A nanobody against a MarR family transcriptional regulator

The starting design was a nanobody (VHH) modelled against a mostly helical surface of a MarR family transcriptional regulator. All structures and binding effects described here were inferred by computation, not observed.

Target sequence: MKPRDVDPTDVRVLERNYDYAQKNVWLLAMWYECETKRMVELLAKHGIELSRNDRRQFGAYYRSLQRSREM

Starting nanobody: EVQLLESGGGEVQPGGSLRLSCAASGFTISSYNLSWYRQAPGKQREWVSHISPRGRIFYAESVKGRFTISRDNAKNTLYLQMSSLRAEDTAVYYCARHTIDGGYINPVWGQGTLVTVKP

Folding the sequences together gives this model.
């Protein structure tokens, strides 16, 4: 997936939009017209924690991304 | 002026059906992300269904198989066909247009239409 104007320089934009999506990464991806997995990558890049429901499906992937960035 | 006007709400028995309409003015519905939300008394507004400009369609798990979103671009109108209605579907239903401006998702809301499912 190509990057778009979905990767803001201000993490607060993404946090607010995630809250607006009721902390549902799938719904957030719908707004941005991108794949859900790519939205998880963006949340992980900016250190925005997944909701409990999103962790059920994407938690392992999210943690692997954070481990990579810490190195 | 951008406006959304919902209609079609009313009282219905459990198991019944209703079709909600959302007439849009001031913009072309096929160019925007459009959603249905609902709000039951004392609860937060809850996402129900979504259609993207490219025609991708999504539903909340609680309504899958019972609700169908559609649009009529010639009439500039969004629809929600509701069937197999349950008491927990009772709410004010809102349509929304969403844009991303400066990174922020910005909604325009309609005024809402009340759906009451009675025993």

Residues are numbered sequentially along each chain, without an antibody numbering scheme. In the binder's CDR3 loop, Tyr104 lay against target Val13 and Arg16, and the backbone at Gly103 and Ile105 made hydrogen bonds in the region of target Arg16 and Asn17. Binder His98, Ile105 and Pro107 gathered around target Tyr20, while binder Ile100 met target Tyr32. Binder Asn33, Trp47, His50 and Phe58 covered a hydrophobic patch formed by target Trp26, Leu27, Met30 and Trp31. The backbone of framework Arg45 bonded to target Gln22. Each candidate was made from the best design so far, called the current lead, and compared with it.

After N106T, the binder was predicted to gain affinity over the starting design. In CDR3, Asn106 had only grazed target Arg16, and threonine made no lasting contact, so the contacts did not explain the gain. Its branched side chain may have helped shape the loop between Ile105 and Pro107. This candidate became the current lead.

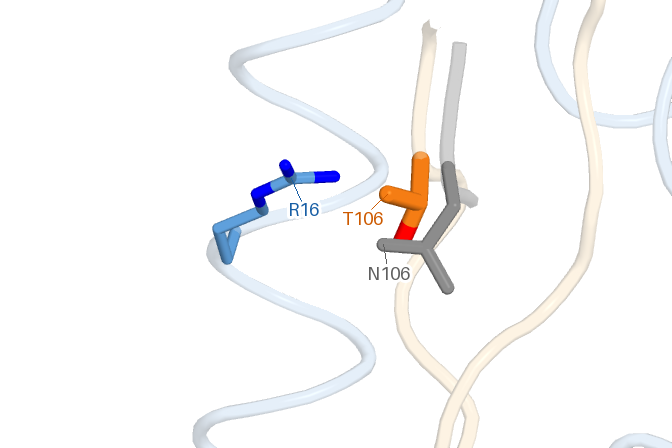
N106T near target Arg16, with the old side chain in gray, the new one in orange and the target in blue. Here and below, any dashes link polar atoms that lie close in one sampled model; the text follows the consensus of the predictions, so the two can differ.

The modelled effect of P107T on binding was strongly detrimental. Proline had rested against target Tyr20, whereas threonine hardly reached it. Binder His98 also lost its hydrogen bond and packing with that tyrosine, and added contacts from binder Ile100 and Ile105 to target Tyr32 did not compensate. The rigid proline ring probably helped organize CDR3 around Tyr20. Proline was kept.

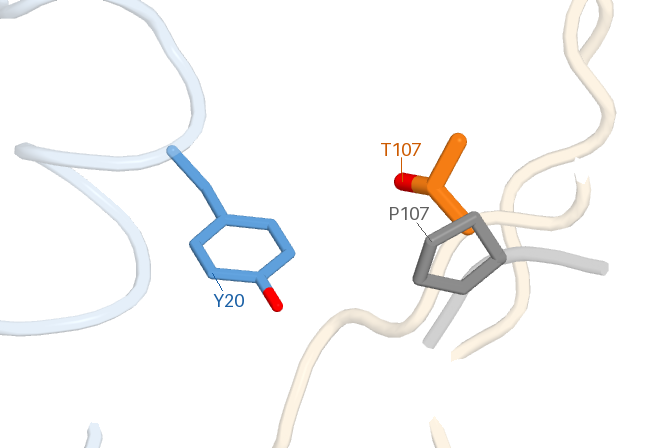
P107T shown with target Tyr20.

With Y104V, the binder was expected to grip the target far less well. This CDR3 tyrosine had covered target Val13 and Arg16, and the valine candidate could not be placed reliably, leaving no new contacts to compare. A broad ring can lie along both a small hydrophobic group and an arginine side chain, and valine was plausibly too short to do so. The mutation was dropped.

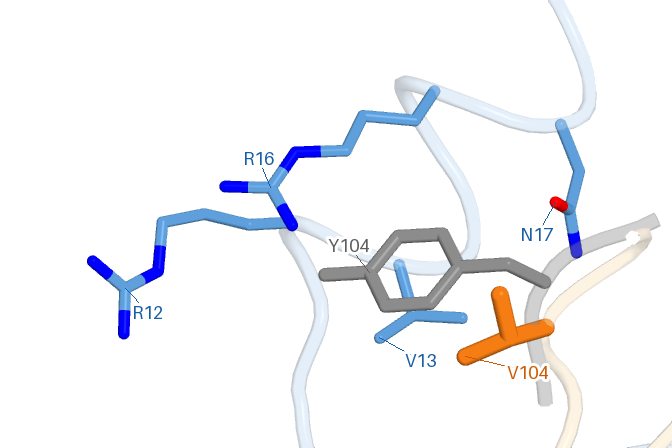
Y104V shown with target Arg12, Val13, Arg16 and Asn17.

Predicted binding placed I105L far below the current lead. Binder Ile105 had nestled among target Asn17, Tyr20 and Trp31 while its backbone bonded to target Arg16 and Asn17. Leucine gave no trustworthy bound arrangement. Since the two residues match in size and differ in where they branch, the result suggested a site sensitive to shape. Isoleucine stayed.

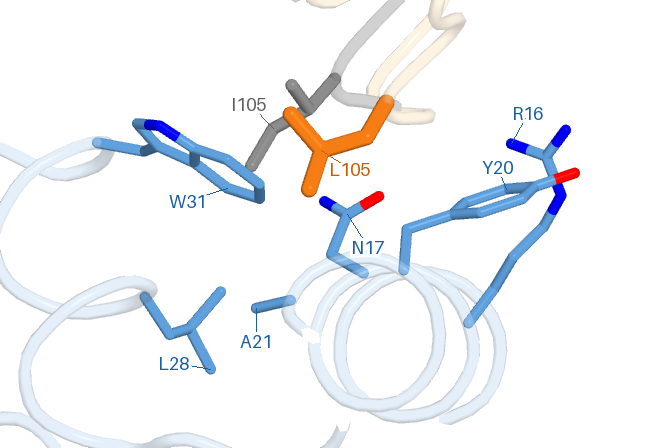
I105L shown with target residues including Arg16, Asn17, Tyr20 and Trp31.

For I105Q, computed binding was much lower. Again the complex was too uncertain for its contacts to be read. Glutamine put a polar amide where isoleucine had offered hydrocarbon to target Tyr20 and Trp31, and burying such a group is generally costly without hydrogen-bond partners. That may have contributed here, and the candidate was set aside.

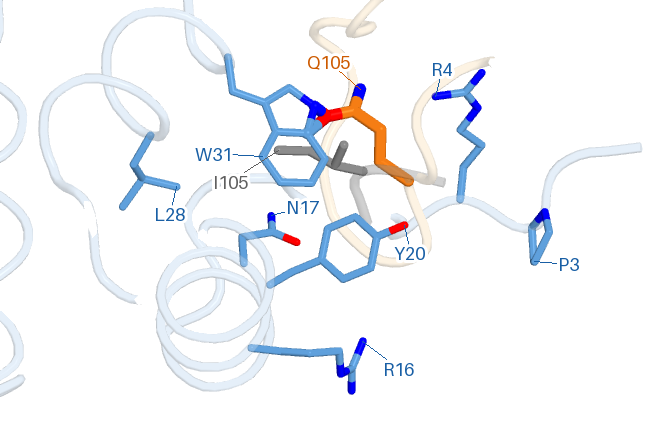
I105Q shown with target residues including Arg16, Asn17, Tyr20, Leu28 and Trp31.

After G103S, the binder showed a large predicted loss in affinity. The backbone of this CDR3 glycine had bonded to target Asn17, and with serine no dependable binding geometry emerged. Glycine allows backbone angles and close approaches that other residues resist, so even a small side chain may have disturbed the loop. Glycine was retained.

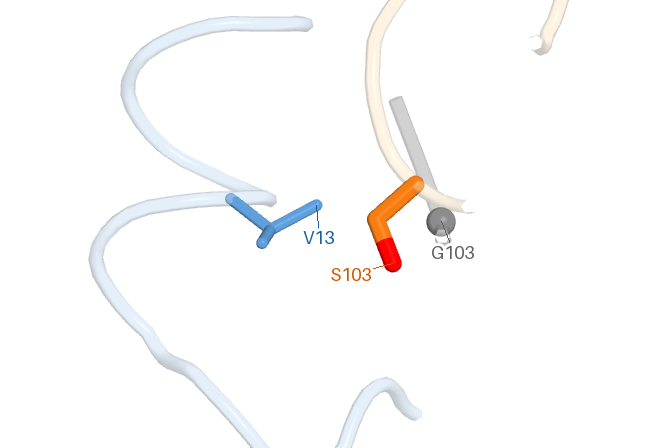
G103S shown with target Val13.

The computed effect of N33R on binding was favorable. In CDR1, Asn33 had simply leaned on target Trp31. Arginine kept that contact, added a hydrogen bond to the tryptophan's backbone and formed a salt bridge with Glu33 in a target loop. Meanwhile, the backbone bond to target Gln22 passed from binder Arg45 to Trp47. A long, positive side chain seemed well suited to a spot where an aromatic ring lay near an acid. N33R joined N106T in the current lead.

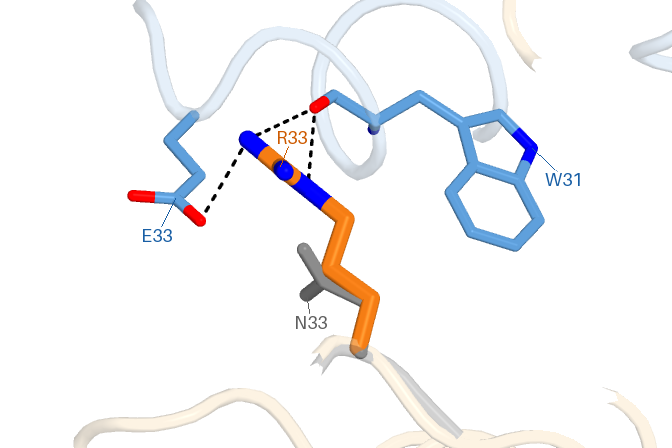
N33R shown with target Trp31 and Glu33.

With P107T, now made alongside binder Arg33, the modelled grip on the target was much weaker. This time threonine both touched target Tyr20 and hydrogen-bonded to it, but binder His98 lost its own bond to that residue. Binder His50 lost contact with target Trp31, and the bond to target Gln22 reverted to binder Arg45. A new hydrogen bond apparently could not replace what proline provided, and the lead was unchanged.

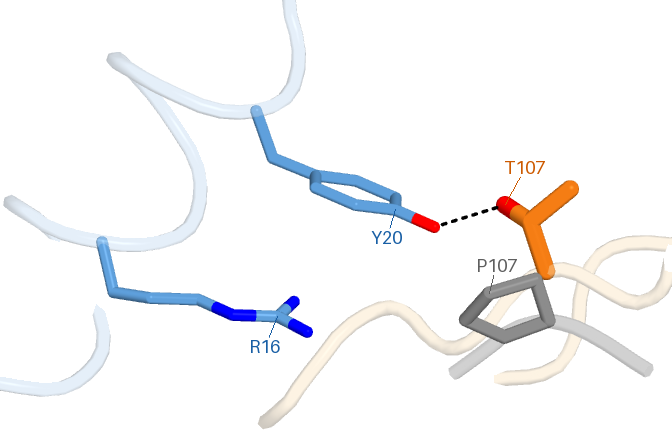
P107T shown with target Arg16 and Tyr20.

The prediction for P107L put it below the current lead. Leucine lay against target Tyr20 and bonded to it through its backbone, but the nanobody shifted, and binder Arg33 and His50 both stopped packing against target Trp31. The binder's His98 kept its bond to the tyrosine, so losing that bond could not account for every result at this position. Loss of proline's backbone constraint was a likelier common cause. Leucine was not adopted.

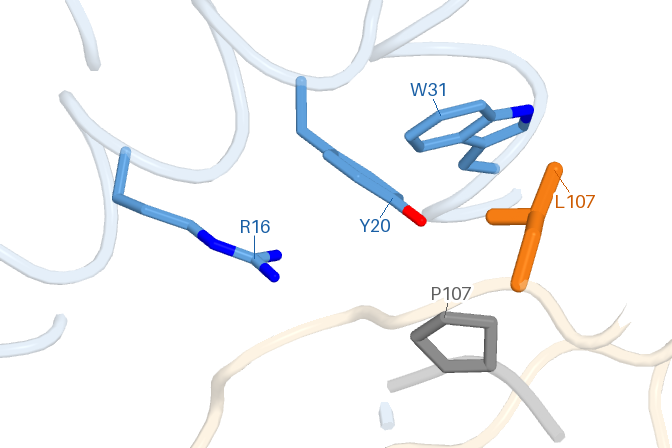
P107L shown with target Arg16, Tyr20 and Trp31.

For Y104L, predicted binding was lower. Leucine still reached target Val13 and Arg16, yet the backbone bond from binder Ile105 to target Arg16 disappeared. Further away, binder Trp47 lost its bond to target Gln22 and its contact with target Trp26. Together with the valine result, this suggested that the larger aromatic side chain seated the binder in a way these aliphatic ones could not. Tyrosine remained.

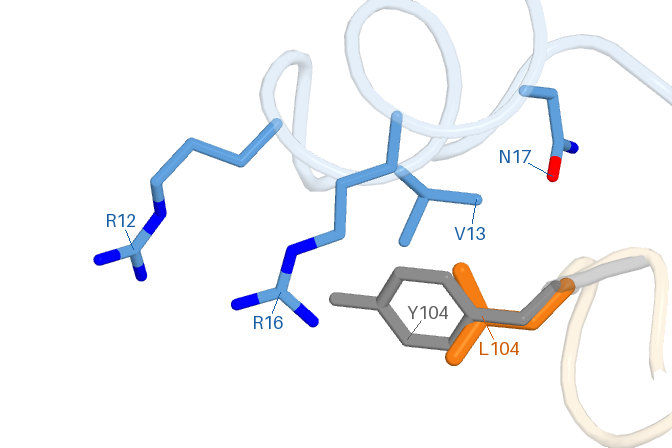
Y104L shown with target Arg12, Val13, Arg16 and Asn17.

After I105M, modelled affinity fell sharply relative to the current lead. Methionine touched the same target residues as isoleucine and extended to Tyr32, but its backbone bonded only to target Asn17, no longer to Arg16. Binder Trp47 also lost its bond to target Gln22. Like leucine and glutamine, methionine lacks isoleucine's branch next to the backbone, which may have held the loop in register. The mutation was discarded.

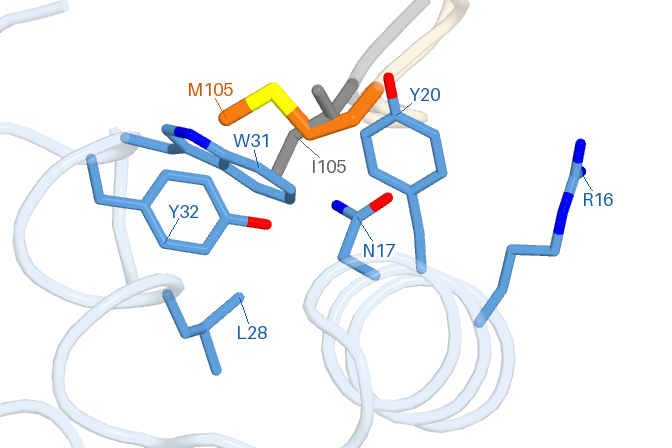
I105M shown with target residues including Arg16, Asn17, Tyr20, Trp31 and Tyr32.

The predicted effect of G102R was neutral. At this CDR3 position, glycine and arginine alike only brushed target Val13, so the large side chain presumably found room outside the interface. Binder Arg33 lost its hydrogen bond to the backbone of target Trp31 with no evident net cost. The current lead kept Gly102.

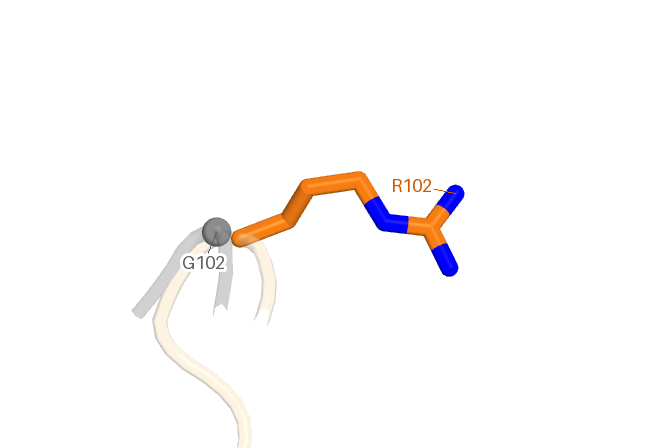
G102R, with no target residue near enough to be drawn.

With P53Q, the binder was predicted to grip the target better. In CDR2, Pro53 had made only glancing contact with target Glu33, and glutamine had no consistent partner. The bond from binder Arg33 to the backbone of target Trp31 was lost here too. The contacts offered no explanation for the gain, although replacing proline may have let CDR2 relax. P53Q was carried forward with N106T and N33R.

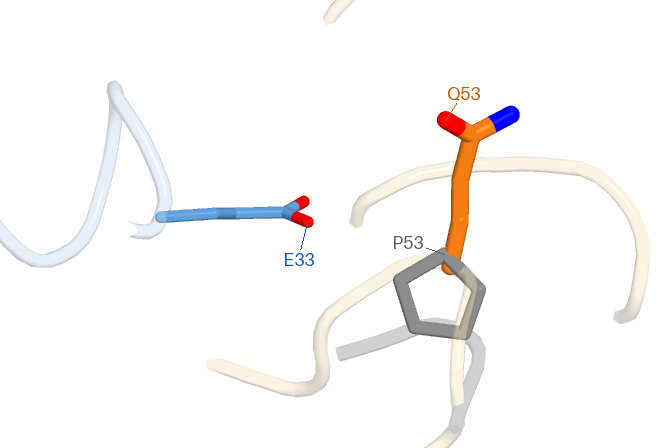
P53Q shown with target Glu33.

Computed binding placed R33H below the current lead. Histidine preserved the packing against target Trp31 but gave up the salt bridge to target Glu33, and no other contact changed. Histidine is shorter than arginine and mostly uncharged at neutral pH, so this supported the charge pair as the source of arginine's advantage. Arginine stayed.

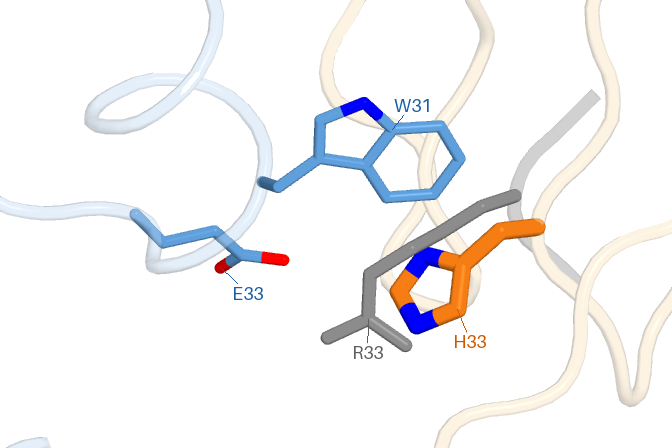
R33H shown with target Trp31 and Glu33.

For R33Y, expected binding was far lower. Tyrosine lay against target Trp31 and Glu33 and hydrogen-bonded to the glutamate, while binder Arg45 regained its backbone bond to target Gln22. A neutral hydroxyl appeared to be a poor substitute for the salt bridge, though the contacts did not show why the loss exceeded that with histidine. The candidate was dropped.

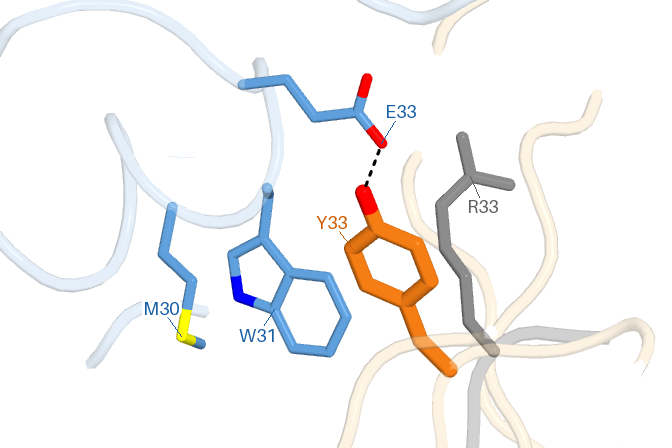
R33Y shown with target Met30, Trp31 and Glu33.

After F58L, the binder was predicted to lose affinity. In CDR2, Phe58 had covered target Trp26 and Met30. Leucine touched both and also target Leu27, which binder His50 now reached as well, and binder Arg33 and Arg45 regained their hydrogen bonds. However, framework Trp47 came away from target Trp26 and Met30. The phenylalanine and tryptophan may have worked as an aromatic pair over this patch, and Phe58 was kept.

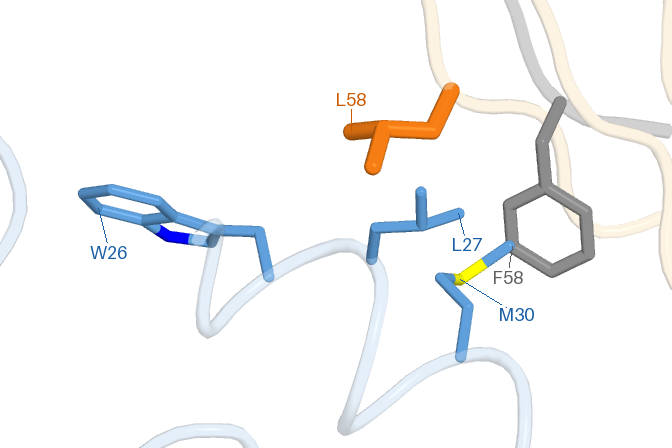
F58L shown with target Trp26, Leu27 and Met30.

The modelled effect of H98E on binding was neutral. Like the CDR3 histidine it replaced, glutamate sat against target Tyr20 and Trp31 and bonded to the tyrosine, and it added a bond to the tryptophan. New hydrogen bonds also linked binder Tyr37 to target Tyr20 and binder Arg33 to the backbone of target Trp31, but binder Arg33 and His50 no longer packed against that tryptophan. Polar gains seemed to offset the lost packing, and His98 remained.

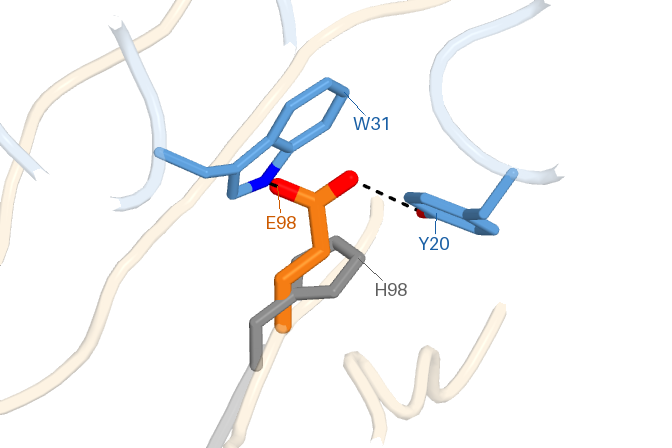
H98E shown with target Tyr20 and Trp31.

The best design overall was N33R+P53Q+N106T. It was predicted to bind far better than the starting nanobody, with moderate confidence in the modelled interface.

Final sequence: EVQLLESGGGEVQPGGSLRLSCAASGFTISSYRLSWYRQAPGKQREWVSHISQRGRIFYAESVKGRFTISRDNAKNTLYLQMSSLRAEDTAVYYCARHTIDGGYITPVWGQGTLVTVKP

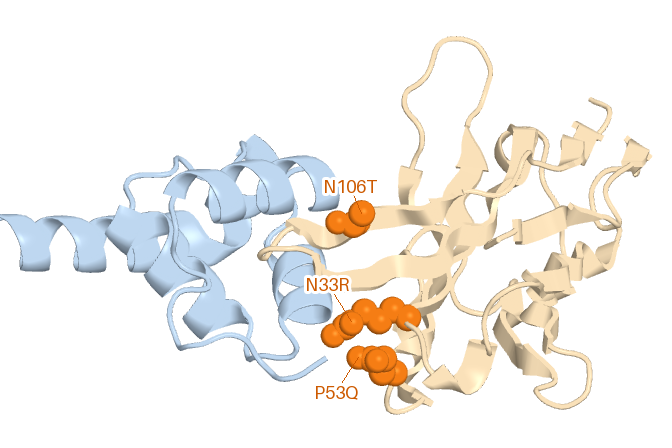
The whole final complex, with the target in pale blue, the binder in pale orange and the side chains that differ from the start as orange spheres.

For this target, the predictions favored a CDR3 closely fitted to the helix bearing Val13, Arg16, Asn17 and Tyr20. On the binder, that meant glycine at 103, an aromatic tyrosine at 104, isoleucine at 105 and proline at 107. Position 98 accepted either histidine or glutamate as a hydrogen-bond partner for target Tyr20, which framework Trp109 also touched in the final design. The rings of binder Trp47, His50 and Phe58 covered the target's Trp26, Leu27, Met30 and Trp31, and a long, positive arginine at binder position 33 was preferred beside target Glu33. Binder Gln53 and Thr106 were favored without steady contacts of their own.

The predictions argued against removing the charge at binder position 33, trading the aromatics at 58 or 104 for smaller aliphatic residues, or altering Gly103, Ile105 or Pro107, even conservatively. Extra contacts were a poor guide to predicted affinity when they came at the expense of the salt bridge, the aromatic packing or the likely shape of CDR3.